Mutating a Minibinder Against a Plant 16S rRNA Methyltransferase

The target is a 16S rRNA (uracil(1498)-N(3))-methyltransferase from the Pentapetalae, possibly a single domain of the protein.

Target sequence: MIIQGGIVRVQGDEFWHMTKVLRLRTNDRVELFNGKGGLIQGLIQSVDRSGLDFVALEDPKSALPQSTQWHVFAAFGTLKGGRADWLVEKCTELGASSLTPLLTERSPTVSENRLDRLQRVNMAAAKQCQRLHEMILNPPKNINGLLPLVAESKLAFLAVAEGTPLVSALTSSGTESSGFIVVGPEGDFTEKEVNELMQAGAISVGLGPHRLRVETATVALLATLMLWSDSQKTCDTLSHSQG

Starting binder, 77 residues: MSEEIEEDFERVLEFAKEEKPDYEPEHSVAYVDDSGKTTRIFAFLFKNKENGRIQNFIYVWNFKKKEVWPYHIFIRR

The site comprises the target's N-terminal segment, a nonpolar strand surface including Val8, Val10, Leu32, Ile40 and Phe54, and a neighbouring region around Glu31, Phe33 and Gln130. All structures and changes in binding described here come from computation, not experiment. Each mutant is made from, and compared with, the best design so far.

1. Arg76→Gly removes a side chain in the binder's tail that lies against target Glu31 and forms a salt bridge with it. The mutant ranks higher, and the glycine is kept. Gly76 only grazes the target, while binder Phe74 gains contact with target Lys127 and binder Ile75 leaves target Leu24 and Val30. The contacts do not readily explain the gain, though a more flexible tail may settle more easily.

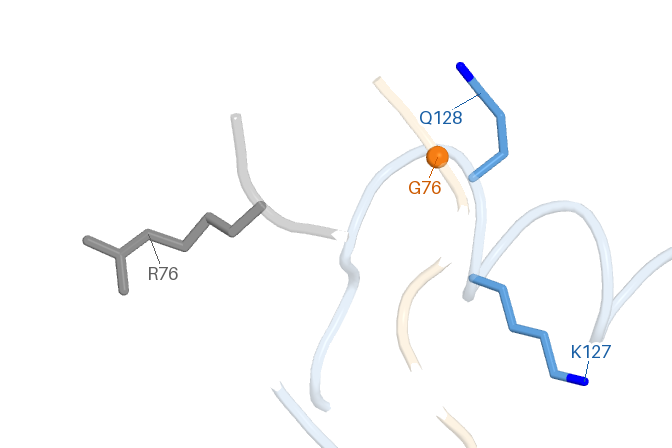
Arg76→Gly near target Lys127 and Gln128, with the old binder overlaid on the new pose, the old side chain gray, the new residue orange and target residues blue. These views use one predicted model apiece and draw its polar contacts as dashes; the text counts only contacts that most of the models share.

2. Tyr31→Val and Ile41→Thr alter two binder strands. The tyrosine rests on target Gln4, Val8 and Arg9, and the isoleucine on Val8 and Ile40. Predicted affinity falls sharply. Val31 reaches target Ile7 and Val8, but Thr41 scarcely meets the target. A smaller, polar residue probably covers this nonpolar patch poorly, although either mutation could contribute.

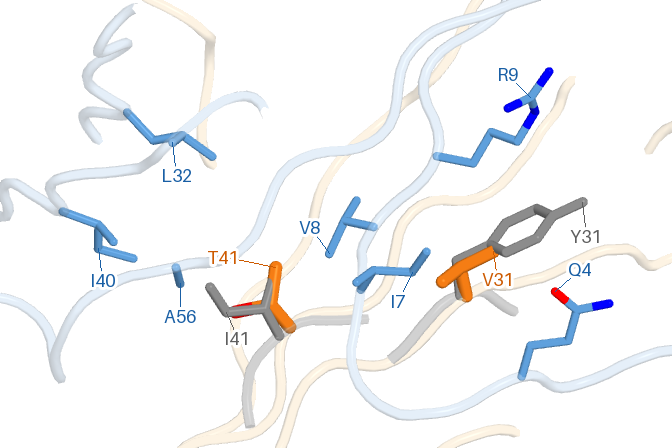
Tyr31→Val and Ile41→Thr, with target Gln4, Val8, Arg9 and Ile40.

3. Asn56→Thr replaces a residue that touches target Val10 and hydrogen-bonds to the backbone of Arg9 and Gln11. Phe74→Arg replaces a ring set against target Glu31, Phe33, Lys127, Gln130 and Leu132. The pair is predicted to boost binding and is carried forward. Thr56 retains the Val10 and Gln11 contacts. Arg74 keeps the backbone pairing with Glu31 and most of the packing, adding a salt bridge to Glu31 and a hydrogen bond to the Gln130 backbone. Its long stem and charged tip plausibly suit this mixed surface, but the threonine may share the credit.

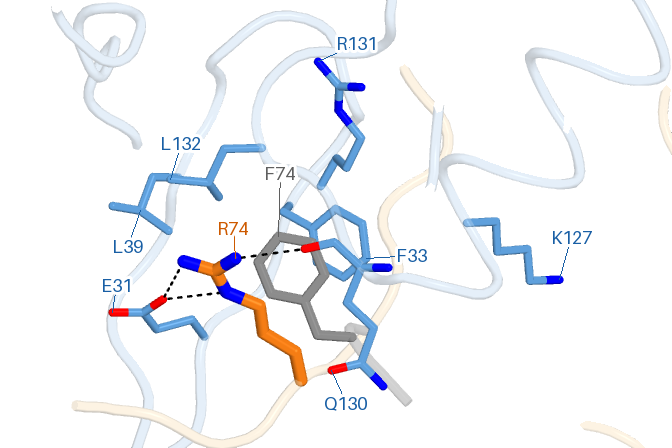
Phe74→Arg, with target Glu31, Phe33, Gln130 and Leu132.

4. Ile5→Tyr, Ala30→His, Trp69→Ser and Tyr71→Met are made together. Originally, Ile5 grazes target Gln4, Ala30 pairs with the backbone of target Met1 and Ile3, Trp69 touches Lys36, and Tyr71 spans Leu32, Phe33, Asn34, Gly38 and Ile40. This mutant ranks lower. Tyr5 has no stable contact, His30 trades its backbone pairing for target Arg9, Ser69 hardly engages, and Met71 misses Gly38. Reduced aromatic coverage and the lost pairing are both possible causes.

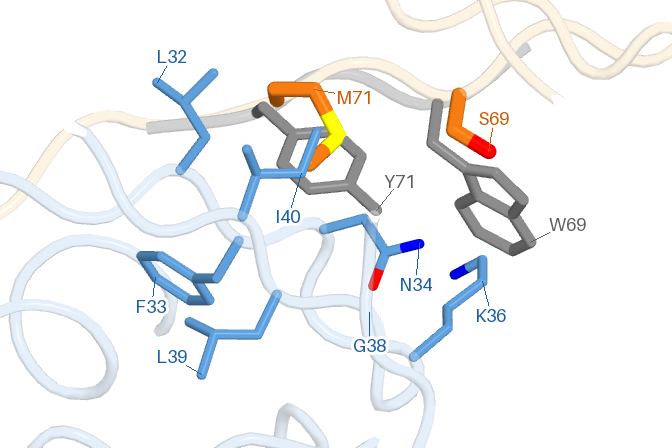
Tyr71→Met and Trp69→Ser, with target Leu32, Asn34, Lys36 and Ile40.

5. Trp69→Phe shrinks the binder ring that rests on target Lys36. Predicted binding is essentially unchanged, so tryptophan stays. Phe69 contacts both Lys36 and Asn34, suggesting that a smaller aromatic ring is enough to cover this target loop.

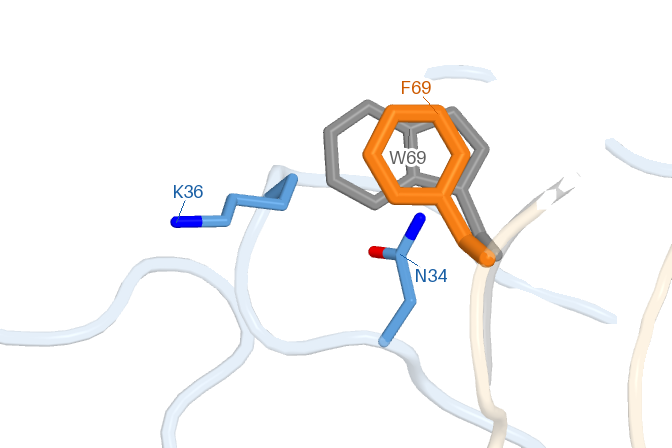
Trp69→Phe, with target Asn34 and Lys36.

6. Ile5→Val and Phe9→Tyr change binder helix residues that respectively brush target Gln4 and contact Ile2. They come with Ile41→Gln, over target Val8, and Ile58→Gly, over Leu32 and Phe54. The mutant ranks far lower. No reliable pose emerges, so new contacts cannot be described. Stripping nonpolar side chains from the binder's sheet is a likely cause, and glycine may also destabilize its strand.

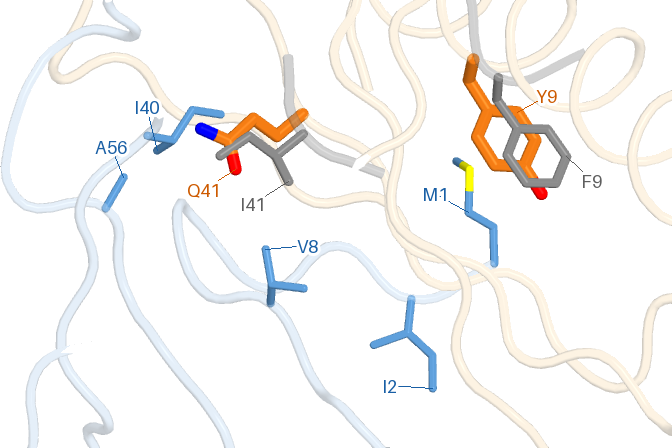
Ile41→Gln and Phe9→Tyr, with target Met1, Ile2, Val8 and Ile40.

7. Lys37→Leu and Thr38→Asn affect a binder loop where both residues hydrogen-bond through their backbones to target Asp59. The ranking barely moves, and neither mutation is kept. Leu37 preserves its bond, whereas Asn38 only skims Asp59. A contact made by the main chain presumably places few demands on the side chain at position 37.

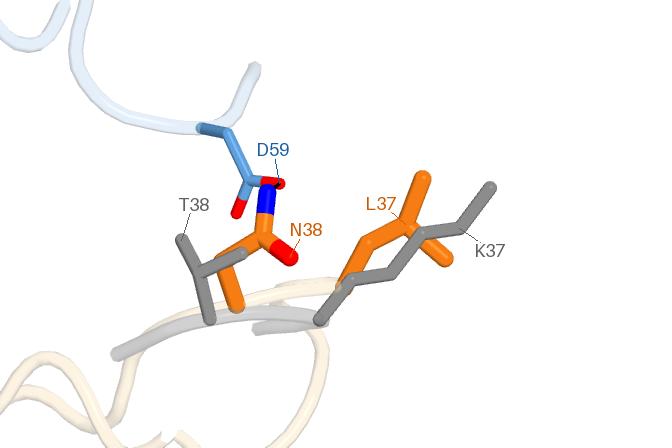
Lys37→Leu and Thr38→Asn, with target Asp59.

8. Tyr31→Leu exchanges a ring, now lying on target Ile3 and Arg9, for an aliphatic group. Predicted affinity holds steady, and tyrosine remains. Leu31 retains Ile3 but not Arg9. The ring thus appears dispensable, which hints that Ile41→Thr did the harm in mutant 2, although valine need not behave like leucine.

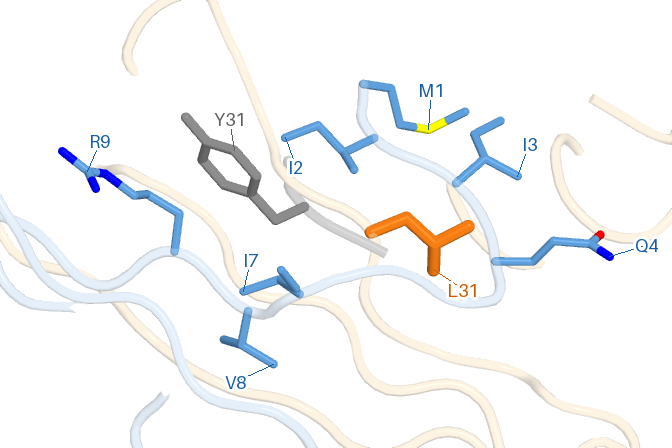
Tyr31→Leu, with target Ile3, Val8 and Arg9.

9. Ala30→Lys, Tyr31→Glu and Val32→Ile rewrite the binder strand that pairs with the backbone of target Met1, Ile3 and Gly5 and touches Ile2, Ile3 and Arg9. Thr56→Ile replaces the residue at target Val10 and Gln11. The combination is predicted to diminish binding. Lys30 and Ile32 lose the backbone pairing, Glu31 of the binder lies on target Val8, and Ile56 touches Val10 and Glu14 without bonding to Gln11. The missing hydrogen bonds may account for the decline.

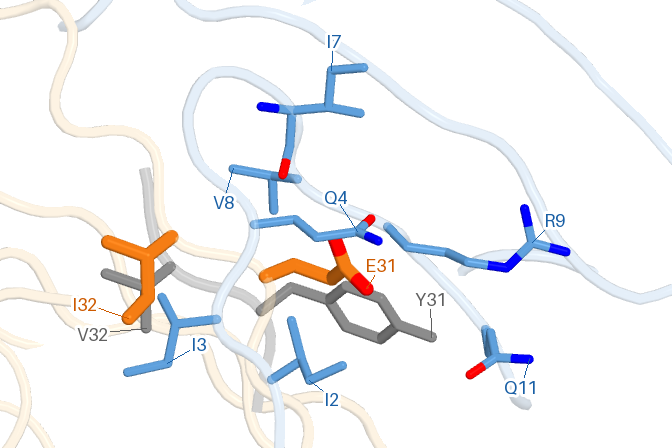
Val32→Ile and Tyr31→Glu, with target Ile2, Ile3, Val8 and Arg9.

10. Asp33→Ala, Ile41→Lys, Thr56→Arg and Arg74→Lys replace binder residues that contact, respectively, target Gly6, Val8, Val10 and Gln11, and the region around Glu31. Predicted affinity falls steeply, and the complex cannot be modelled with confidence. Long, charged side chains over the target's valines would be costly to bury, and lysine offers fewer hydrogen bonds than arginine, but these effects cannot be separated.

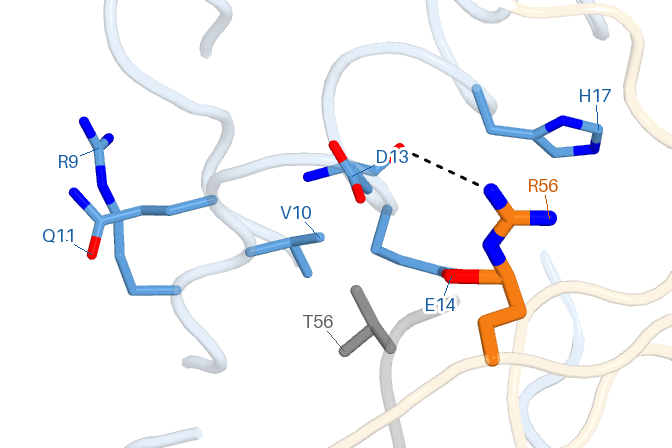
Thr56→Arg, with target Val10, Gln11, Asp13 and Glu14.

11. Ala43→Leu enlarges a binder residue that just reaches target Val8 and Arg9, while Arg53→Tyr replaces the salt-bridge partner of target Asp13. The resulting design ranks lower. Leu43 settles on Val8 and Val10, but Tyr53 finds no lasting partner, and some contacts with the target's N-terminus disappear. The added packing may fail to repay the lost charge pair, or the leucine may itself shift the fit.

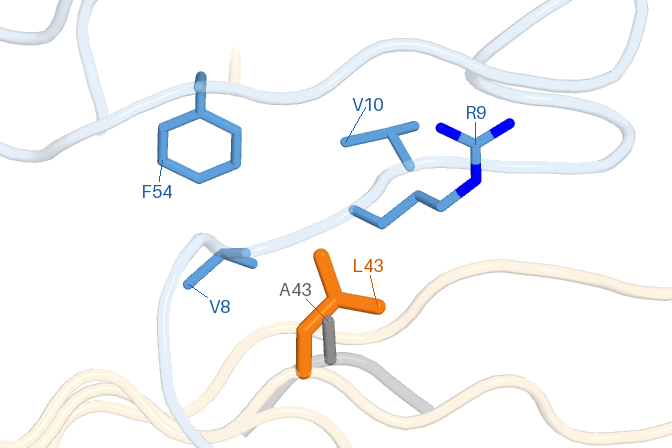
Ala43→Leu, with target Val8, Arg9, Val10 and Phe54.

12. Arg74→Gln alters the binder residue linking target Glu31 and Gln130, and Arg77→Phe alters the terminal residue, which grazes Arg29 and Glu31. A large loss of binding is predicted. Gln74 still hydrogen-bonds to Glu31 but lacks the salt bridge, the bond to the Gln130 backbone and the Leu132 contact. Phe77 stays peripheral. Position 74 is therefore the likelier cause, although both mutations remove positive charge near Glu31.

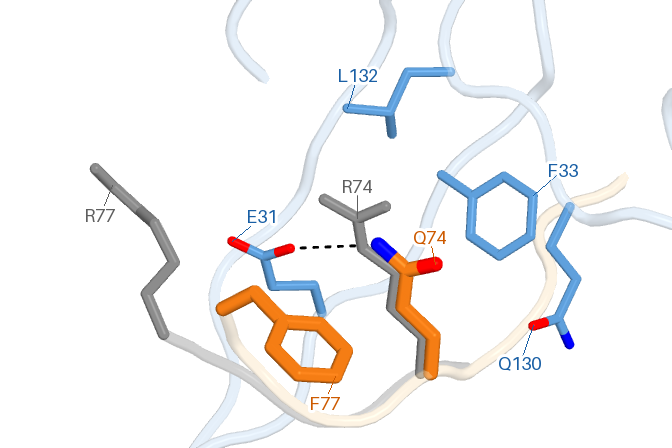
Arg74→Gln and Arg77→Phe, with target Glu31, Phe33, Gln130 and Leu132.

13. Ser28→Tyr changes a binder loop residue paired with the backbone of target Met1, and Leu45→Met changes a strand residue that brushes Gln11. The mutant ranks about level and is set aside. Tyr28 keeps the backbone bond, and Met45 lies along Arg9 and Gln11. Both positions seem tolerant, with the extra contact bringing no evident net benefit.

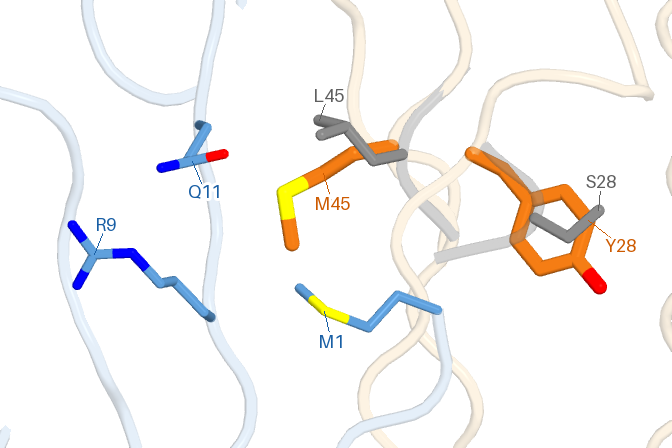
Leu45→Met and Ser28→Tyr, with target Met1, Arg9 and Gln11.

14. Asp33→Phe, Pro70→His, His72→Met and Arg74→Tyr are combined. Beforehand, Asp33 touches target Gly6, Pro70 skims Phe33 and Asn34, His72 lies on Phe33 and Lys127, and Arg74 links Glu31 and Gln130. Predicted affinity falls. The binder's new Phe33 meets target Val55 and Ala56, His70 remains marginal, and Met72 exchanges Lys127 for Met123. Tyr74 keeps its backbone pairing and much of the packing but loses the salt bridge and the Gln130 hydrogen bond, suggesting that bulk cannot replace arginine's polar contacts.

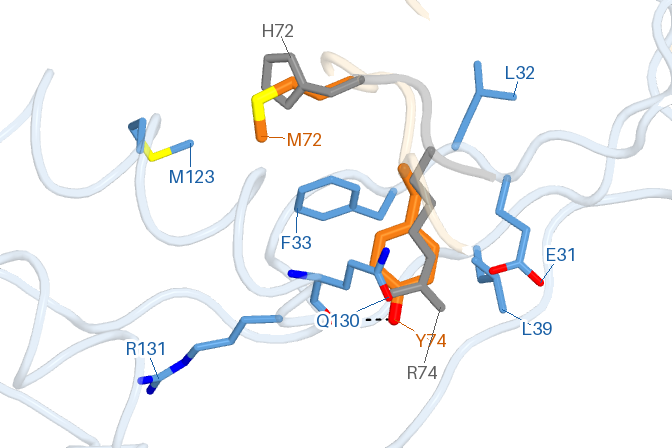
Arg74→Tyr and His72→Met, with target Glu31, Phe33, Met123 and Gln130.

15. Leu45→Phe, Tyr71→Trp, Ile73→Leu and Ile75→Ala reshape the binder's nonpolar face. Leu45 grazes target Gln11, Tyr71 covers Leu32 to Asn34 along with Gly38 and Ile40, Ile73 contacts Met18, Val30 and Phe54, and Ile75 touches Leu22. The mutant ranks higher and becomes the best design so far. Phe45 spreads over target Arg9, Val10 and Gln11, Trp71 extends to Leu39 and Pro60, and Leu73 adds Val10 and Leu32. Ala75 gives up Leu22 but hydrogen-bonds through its backbone to Gln130. Fuller coverage of the target's strands probably outweighs the loss of backbone pairing at its N-terminus, though no single mutation can be credited.

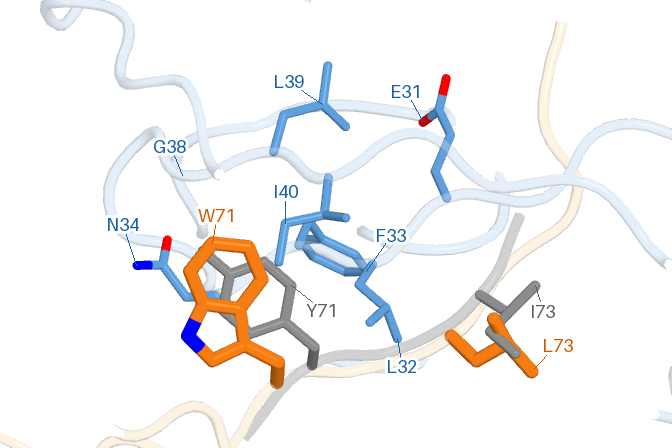
Tyr71→Trp and Ile73→Leu, with target Leu32, Phe33, Leu39 and Ile40.

16. Val32→Asn replaces a binder residue resting on target Ile2, and Gln55→Ser shortens one that hydrogen-bonds to Asp13. Little change in binding is predicted, and the pair is not adopted. Asn32 only brushes Gly6, and Ser55 barely reaches Gln11 and Asp13. The lost contacts appear secondary, perhaps because binder Arg53 and Ile54 also hold Asp13.

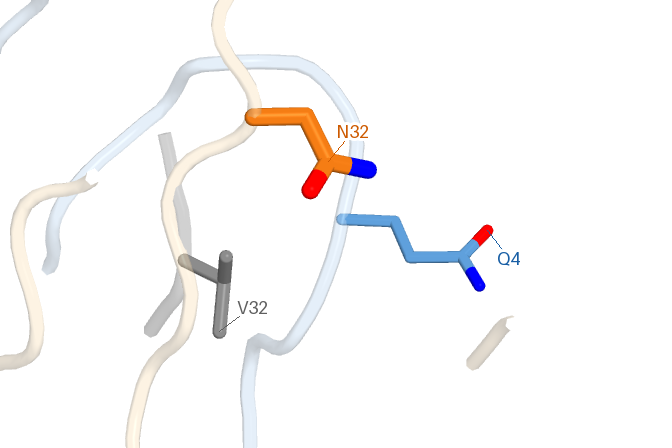
Val32→Asn near target Gln4, with the old binder overlaid on the new pose.

17. Asp34→Asn, Ile54→Thr, Arg74→Glu and Arg77→Ala are introduced together. Asp34 grazes target Gln4, and Ile54 touches Gly12 and pairs with the Asp13 backbone. Arg74 now bonds to Glu31 and the backbone of Ala126, Gln130 and Arg131, while Arg77 hydrogen-bonds to Gln130. Predicted affinity drops greatly. Glu74 retains only its backbone pairing and the Phe33 contact, and the other new residues hardly touch the target. Repulsion from target Glu31 is a likely factor, compounded by the lost pairing at position 54.

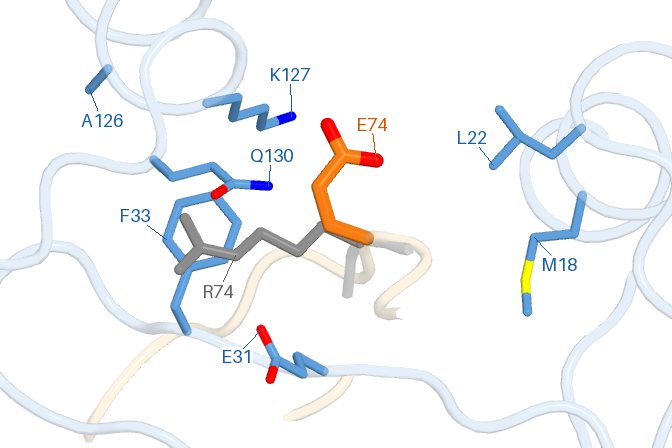
Arg74→Glu, with target Glu31, Phe33, Ala126 and Gln130.

The best design overall is mutant 15, which carries Leu45→Phe, Asn56→Thr, Tyr71→Trp, Ile73→Leu, Phe74→Arg, Ile75→Ala and Arg76→Gly. It ranks far above the starting design, and its interface is predicted with confidence.

Final sequence: MSEEIEEDFERVLEFAKEEKPDYEPEHSVAYVDDSGKTTRIFAFFFKNKENGRIQTFIYVWNFKKKEVWPWHLRAGR

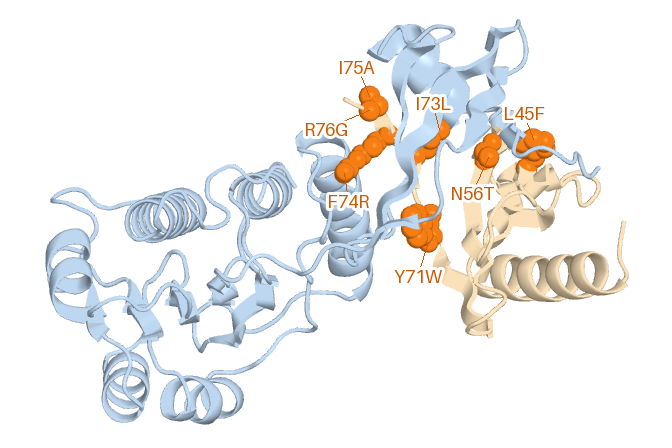
The whole final complex, with the target pale blue, the binder pale orange and side chains that differ from the start as orange spheres.

The predictions favor a binder that covers the target's nonpolar strand surface and secures its edges with polar contacts. Binder Ile41, Ile58 and Leu73 supply aliphatic packing over target Val8, Val10, Leu32 and Phe54, while Trp71 and Phe45 extend the cover with broad rings. Binder residues 72 and 74 pair with the backbone of target Phe33 and Glu31. Arginine is the preferred side chain at 74, apparently because it reaches both Glu31 and the backbone around Gln130. At the other edge, binder Arg53 and the Ile54 backbone hold target Asp13, and compact Thr56 fits against Val10 while bonding to Gln11. The tail accommodates small residues at 75 and 76, and binder positions 28, 31, 37, 38 and 69 tolerate some variation.

The changes the predictions disfavor are polar or charged residues at 41, glycine at 58, loss of the positive charge at 53, and replacement of Arg74, particularly by an acid. Each occurs only alongside other mutations, so the warnings are firmest at 41 and 74, where they recur across different mutants.